# Shaping a nanobody against a DUF6894 domain

A phenylalanine sits in a loop of our target, just after a pair of aspartates, within a site that also takes in strands and helices. The target is a DUF6894 domain-containing protein from Paracoccaceae. Nothing here has been measured at the bench: structures and effects on binding all come from a model.

The target: MSARYYFHLVDSDNFIRDDFGALAIDLADAHRAAAEIIEEFKMEQAHRYNQWHDWKLVVTDDTEQFALILPLAD

The starting nanobody: QVQLVESGGGSVQAGGSLRLSCAASGTTSSVKTYGWFRQAPGKEREGVAALSLVKGVTYYADSVKGRFTVSLDNAKNTVYLQMNSLKPEDTALYYCAATTGASYLSAPPEFMDYWGQGTQVTVSA

Structure prediction before any mutation:
């Protein structure tokens, strides 16, 4: 059963909100999407930020409950 | 560099329609995502709709889904936002934005490289 998940980038000083979300088939699919977002950020946006290694990708469902929390750094 | 100029704003009664235009000029071939954002007085700027040229898909905020449609006319380098069934809650300053960075799922305002000056939309009850 698919659900809409929101993919936010956060640390202690920054909160980059996902206003659009994406449909995912299940939690595993949401996790794959989260991994793609992290790789895109590292390639395209990370050079804009000095301390992105402290950031996390926080995935919430449509009730704002946390589904996944993934650090950006390995 | 990319320049963005919005037009098409105005006043309309609830239930009405407006079409916003965003004319893009400059190095537009480098744009990977166009987005529409809005900001009502006393509120945070919020994403309304986005068009990813990389994935060829559109995204919508839940509050506008089914009522608004984003599109691009490549020949004119113009992005449109067709707004139907307008509500007073849609009253805001609407901005067009663009980024040359890839963005597959999220197009937050923080990732946008270029912004227009905005066009006002006012929806009366």

Numbering runs sequentially along each chain, without an antibody scheme. At the outset, the binder's CDR2 meets that phenylalanine, F20, while its framework forms salt bridges with target R4 and R17, and CDR3 reaches from target I16 to the helix carrying E40. Each step changes the binder and is compared with the parent sequence, the best design so far.

## 1. Y59G + S103G

The Y59G + S103G variant is a predicted drop, binding far worse. In CDR2, Y59 rests against target F20; in CDR3, S103 grazes target E40. The variant has no reliable pose. Glycines remove side chains and loosen the backbone, and either change could be responsible.

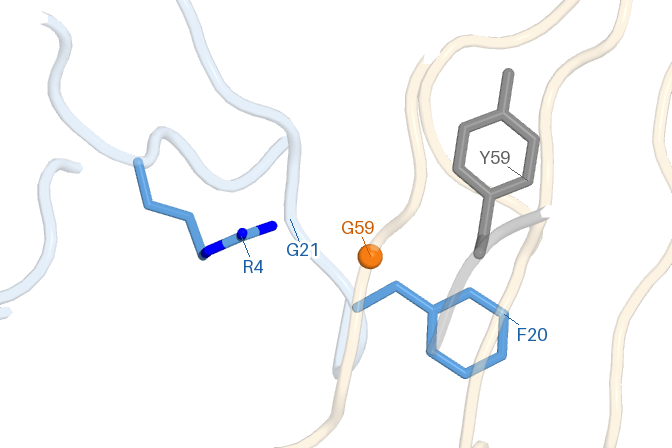
Y59G near target R4, F20 and G21, with the old side chain gray, the new one orange and target residues blue. In every panel, a dashed line is a polar contact in that particular model; the text goes by what most predictions agree on, which may be fewer bonds.

## 2. A102S + L105P

The predicted outcome of A102S + L105P is a loss of binding. Within the parent's CDR3, A102 touches target E44, and L105 lies against target A33 and I37. No dependable pose emerges. Proline may both shorten that hydrophobic reach and bend the loop unfavorably.

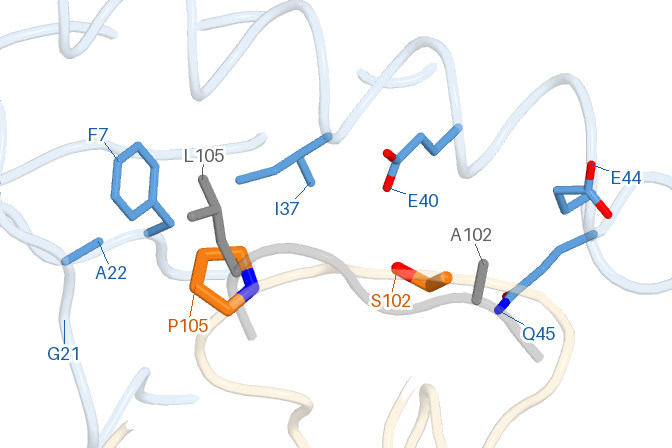
L105P and A102S with target F7, I37, E40 and E44.

## 3. A102S + P109A

The A102S + P109A variant is expected to bind more avidly, and becomes the parent sequence. Binder position 102 trades its packing against target E44 for light contact with E40, E44 and Q45, while 109 makes no steady contact either way. The contacts do not explain the gain, but it casts suspicion on L105P in step 2.

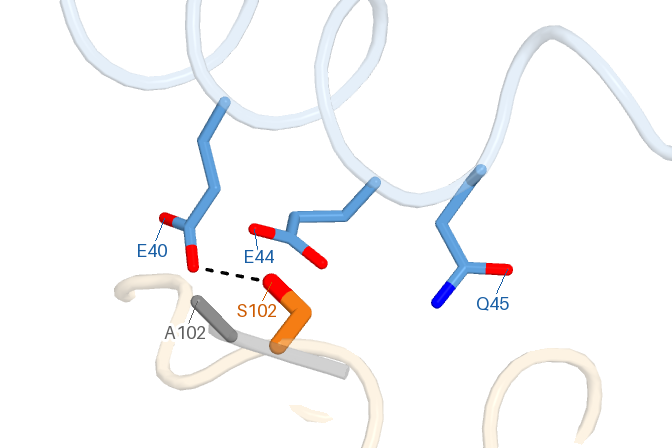
A102S beside target E40, E44 and Q45.

## 4. E110R + F111V

E110R + F111V is a drop, with far worse predicted binding. In CDR3, E110 leans on target I16, and F111 nestles among target L9, I16, F41, Q45 and Y49. The model cannot place the variant confidently. Valine may underfill this largely hydrophobic patch, though the charge reversal could also matter.

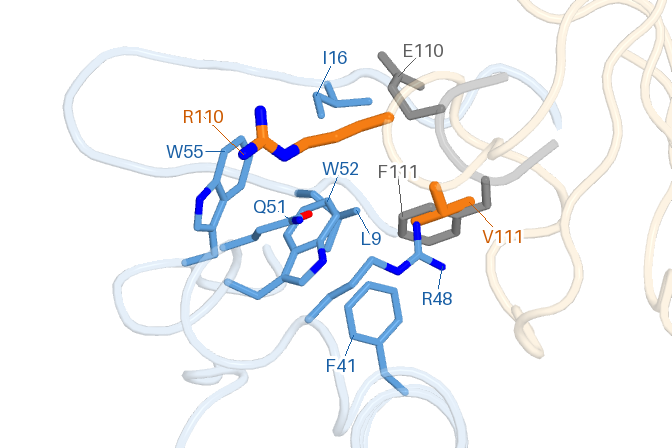
F111V and E110R with target L9, I16, F41 and W52.

## 5. E110R + D113E

For E110R + D113E, the computed outcome is a large loss of binding. The parent's E110 contacts target I16, and D113, also in CDR3, pairs with target R48. Neither contact can be followed in the variant, whose pose is uncertain. Both variants carrying R110 fare badly, but neither isolates it.

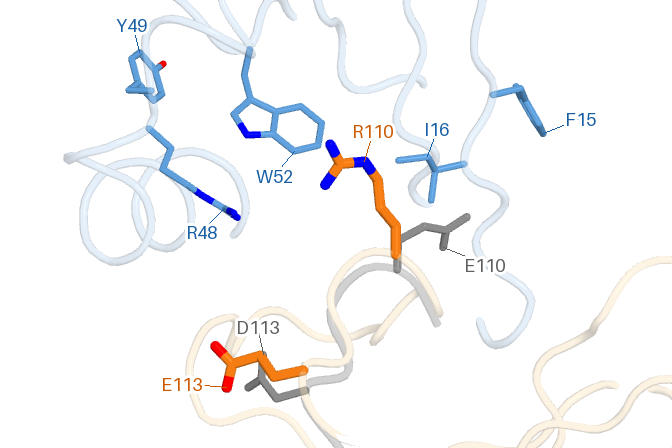
E110R and D113E near target I16, R48 and Y49.

## 6. Y104N

Y104N is expected to bind about as well as the parent, so we keep tyrosine. The backbone hydrogen bond from this CDR3 position to target E40 survives. Asparagine adds another bond to E40 and packs against target I37 and E40, while binder K32 loses its salt bridge to target E44. These shifts may cancel out.

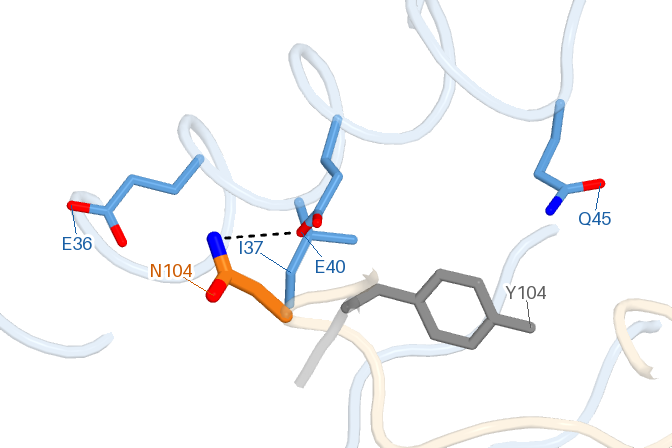
Y104N beside target E36, I37 and E40.

## 7. P108T

P108T is a keeper, predicted to bind far better, and we carry it forward. Both residues touch target I16, so look elsewhere in CDR3. Binder S102 gains a hydrogen bond to target E44, and S103 shifts its backbone bond from target E40 to E44 while settling against E40. Binder K32's salt bridge to E44 goes. Removing proline's constraint plausibly lets the loop fit the helix better.

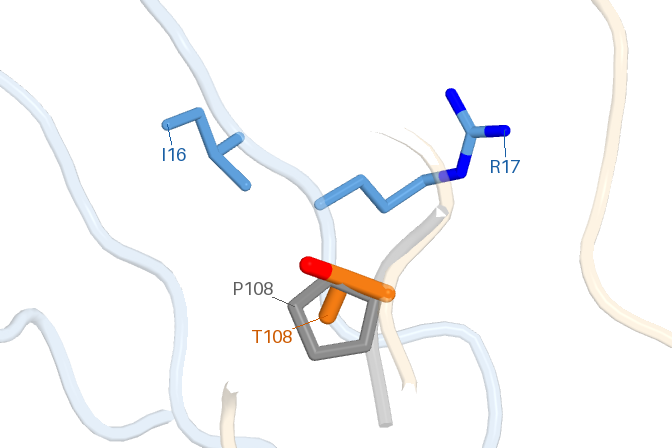
P108T next to target I16 and R17.

## 8. Y59I + F111T

The predicted outcome of Y59I + F111T is a steep loss. Two binder rings disappear: Y59 from target F20, and F111 from target L9, I16, F41 and Y49. No convincing pose remains. The smaller, branched replacements probably cover these surfaces poorly, though we cannot apportion the blame.

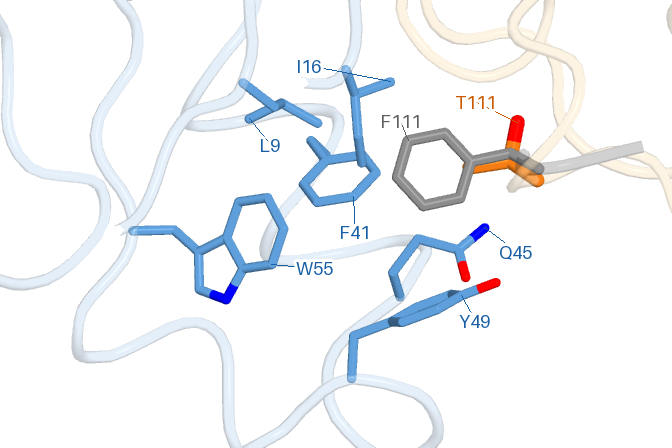
F111T among target L9, I16, F41 and Y49.

## 9. S106A

S106A should bind about as well as the parent in the model, and is not adopted. This CDR3 serine hydrogen-bonds to target Q45, which alanine only brushes. Binder S103 picks up a bond to Q45, perhaps compensating, while F111 loses contact with target I16.

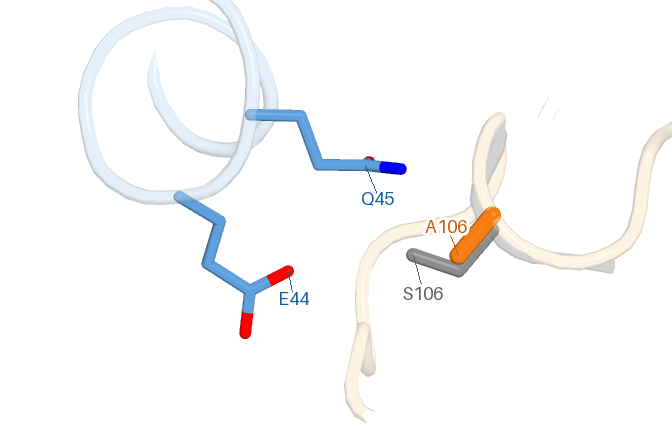
S106A beside target E44 and Q45.

## 10. L105R + F111V

L105R + F111V is a drop, computed to bind far worse. Binder L105 now lies against target L9, I37 and F41, sharing L9 and F41 with F111. The variant finds no reliable pose. Putting a charge into this greasy patch while shrinking its neighbor probably undermines the packing.

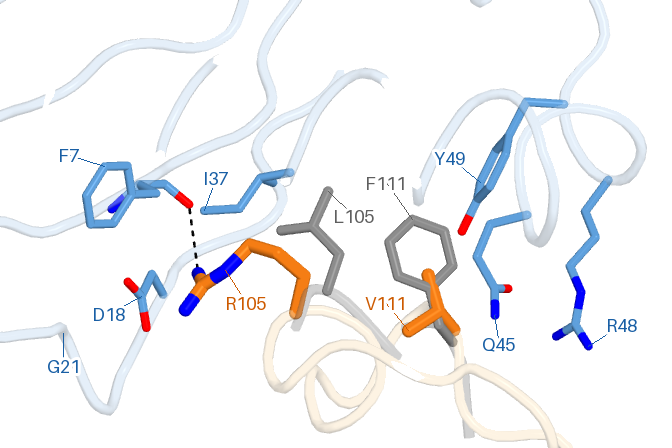
F111V and L105R with target F7, D18, I37 and Y49.

## 11. T108A + F111P

For T108A + F111P, the prediction is a large loss of binding. Binder position 108 moves from target I16 to D18 and F20. P111 keeps I16 but gives up target L9, F41 and Y49. Binder S102 and S106 also lose their bonds to target E44 and Q45, and A107 leaves F20. The missing ring is a plausible cause, though it is not tested alone.

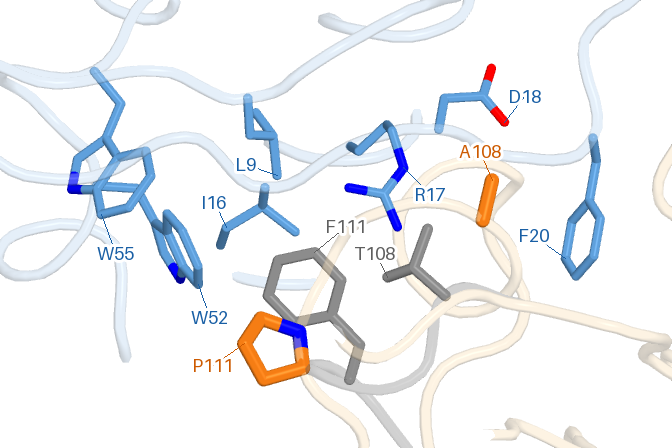
F111P and T108A with target L9, I16, D18 and F20.

## 12. S103K + D113F

S103K + D113F is expected to bind far less avidly. In the parent, S103 sits against target E40 with a backbone bond to target E44, and D113 pairs with target R48. The variant's pose is unresolved. Lysine might seem suited to those glutamates, but may crowd the loop, and phenylalanine cannot form a salt bridge.

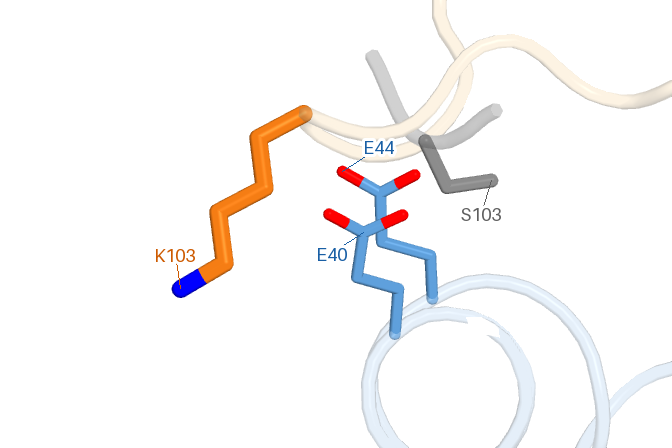
S103K, laid onto the earlier design's pose, near target E40 and E44.

## 13. A50E

A50E is a drop, with far weaker predicted binding. This small CDR2 alanine lies against target F20, and with glutamate there is no trustworthy pose. A larger, charged side chain probably fits badly beside the ring.

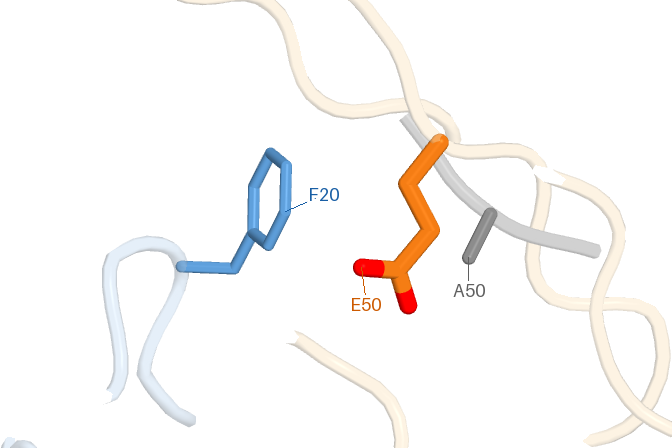
A50E beside target F20.

## 14. T108P + D113E

The computed outcome of T108P + D113E is a loss of binding. Binder position 108 still touches target I16, but the longer acid at 113 no longer holds the salt bridge to target R48. Restoring proline also undoes step 7, so the lost bridge need not be the cause.

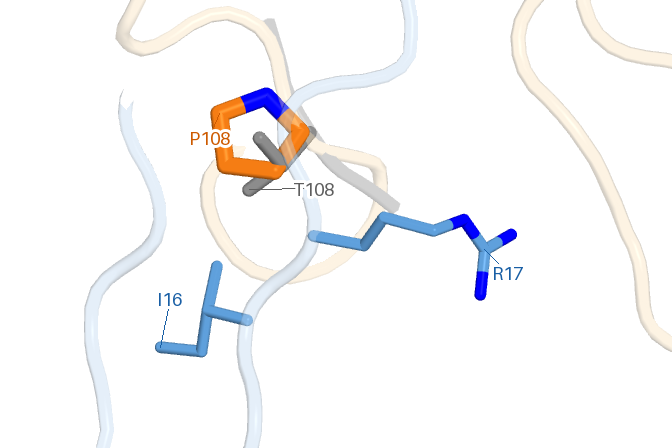
T108P next to target I16 and R17.

## 15. K55F

K55F is predicted to bind far less avidly than the parent. K55, in CDR2, forms a salt bridge with target E40; with phenylalanine, the model settles on no pose. This acidic stretch of helix appears to want a positive partner.

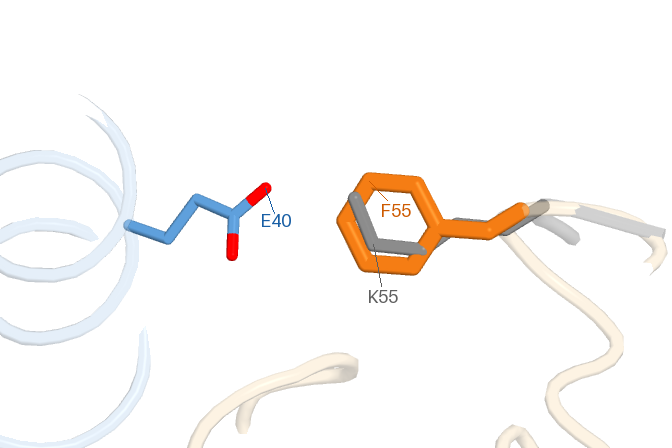
K55F, laid onto the earlier design's pose, near target E40.

## 16. Y59N

Y59N is a drop, predicted to bind worse. Asparagine still reaches target F20, but binder A107 loses its contact with that ring. Tyrosine's broad face probably supports the packing here, a reading that also fits the glycine and isoleucine variants.

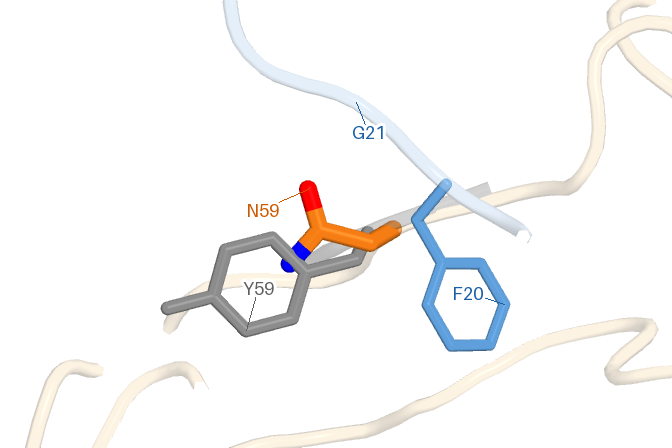
Y59N beside target F20 and G21.

## 17. S103T + F111Q

The expected outcome of S103T + F111Q is a large loss. Binder S103 adjoins target E40 and E44, while F111 covers target L9, I16, F41 and Y49. No credible pose results. Polar glutamine seems ill suited to that patch, though threonine's extra methyl could contribute.

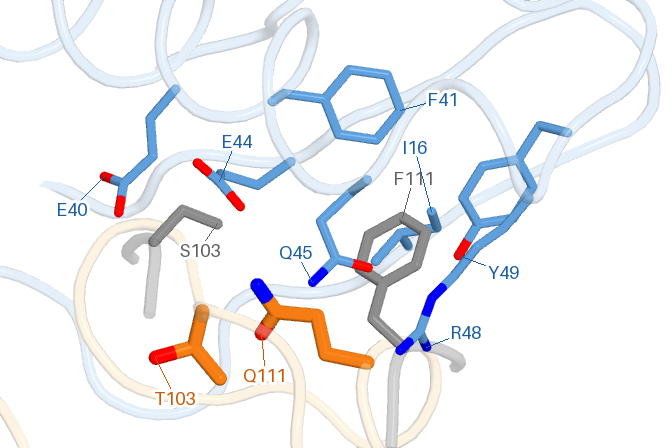
F111Q and S103T with target I16, E40, F41 and E44.

## 18. T100S + T108L

T100S + T108L is predicted to bind more avidly, and we keep both changes. In CDR3, position 100 has no steady target contact before or after. L108 leaves target I16 for D18 and F20, and binder F111 gains target W52. Against that, binder S102 loses a bond to target E44, S106 loses its bond to target Q45, and A107 leaves F20. Better hydrophobic packing may outweigh these losses, but neither change is isolated.

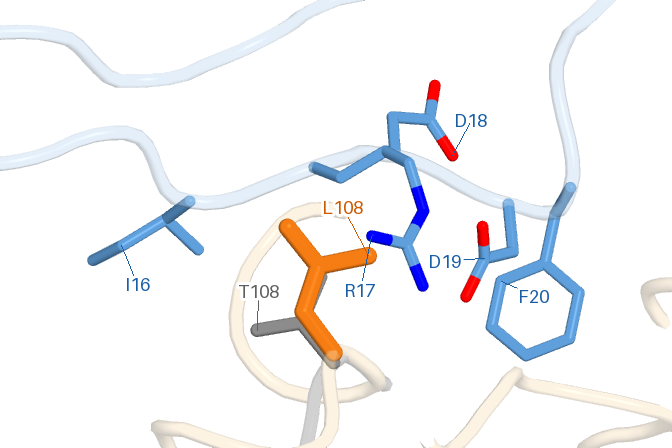
T108L near target I16, D18 and F20.

## What this target wants

Step 18 gives our best design, carrying T100S + A102S + P108L + P109A relative to the start. It is predicted to bind far better than the starting nanobody, with a confidently modelled interface.

The final sequence: QVQLVESGGGSVQAGGSLRLSCAASGTTSSVKTYGWFRQAPGKEREGVAALSLVKGVTYYADSVKGRFTVSLDNAKNTVYLQMNSLKPEDTALYYCAATSGSSYLSALAEFMDYWGQGTQVTVSA

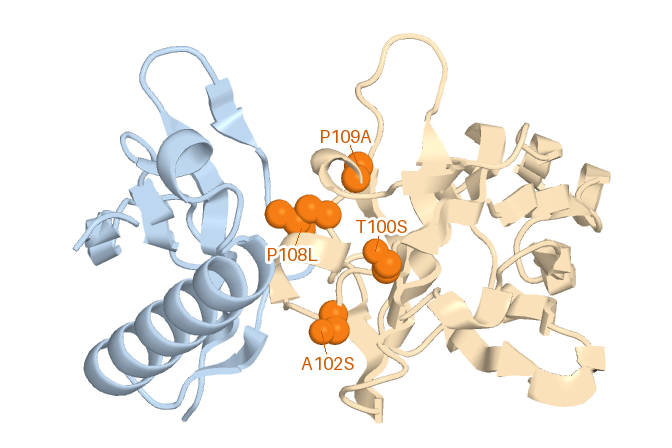
The whole final complex, with the target pale blue, the binder pale orange and side chains that differ from the start as orange spheres.

The predictions favor a hydrophobic embrace of target F20: a small binder residue at 50, an aromatic at 59 and, with less certainty, leucine at 108. They also favor binder L105 and F111 on the patch around target L9 and F41. Every replacement of these two comes with weaker predicted binding, though always alongside another change.

Along the target's acidic helix, the model favors binder K55 opposite E40, with small serines at 102 and 103 bonding to E44. Binder Y104 ends up reaching target F7, D18 and I37, although asparagine there, like alanine at 106, is tolerated in an earlier parent. The framework's salt bridges, binder E44 to target R17 and binder D62 to target R4, persist but go untested.

The predictions argue most directly against proline at binder position 108, a bulky charge at 50, and giving up the lysine at 55 or the ring at 59. More tentatively, they warn against arginine at 110 and against small, polar or charged replacements at 105 and 111.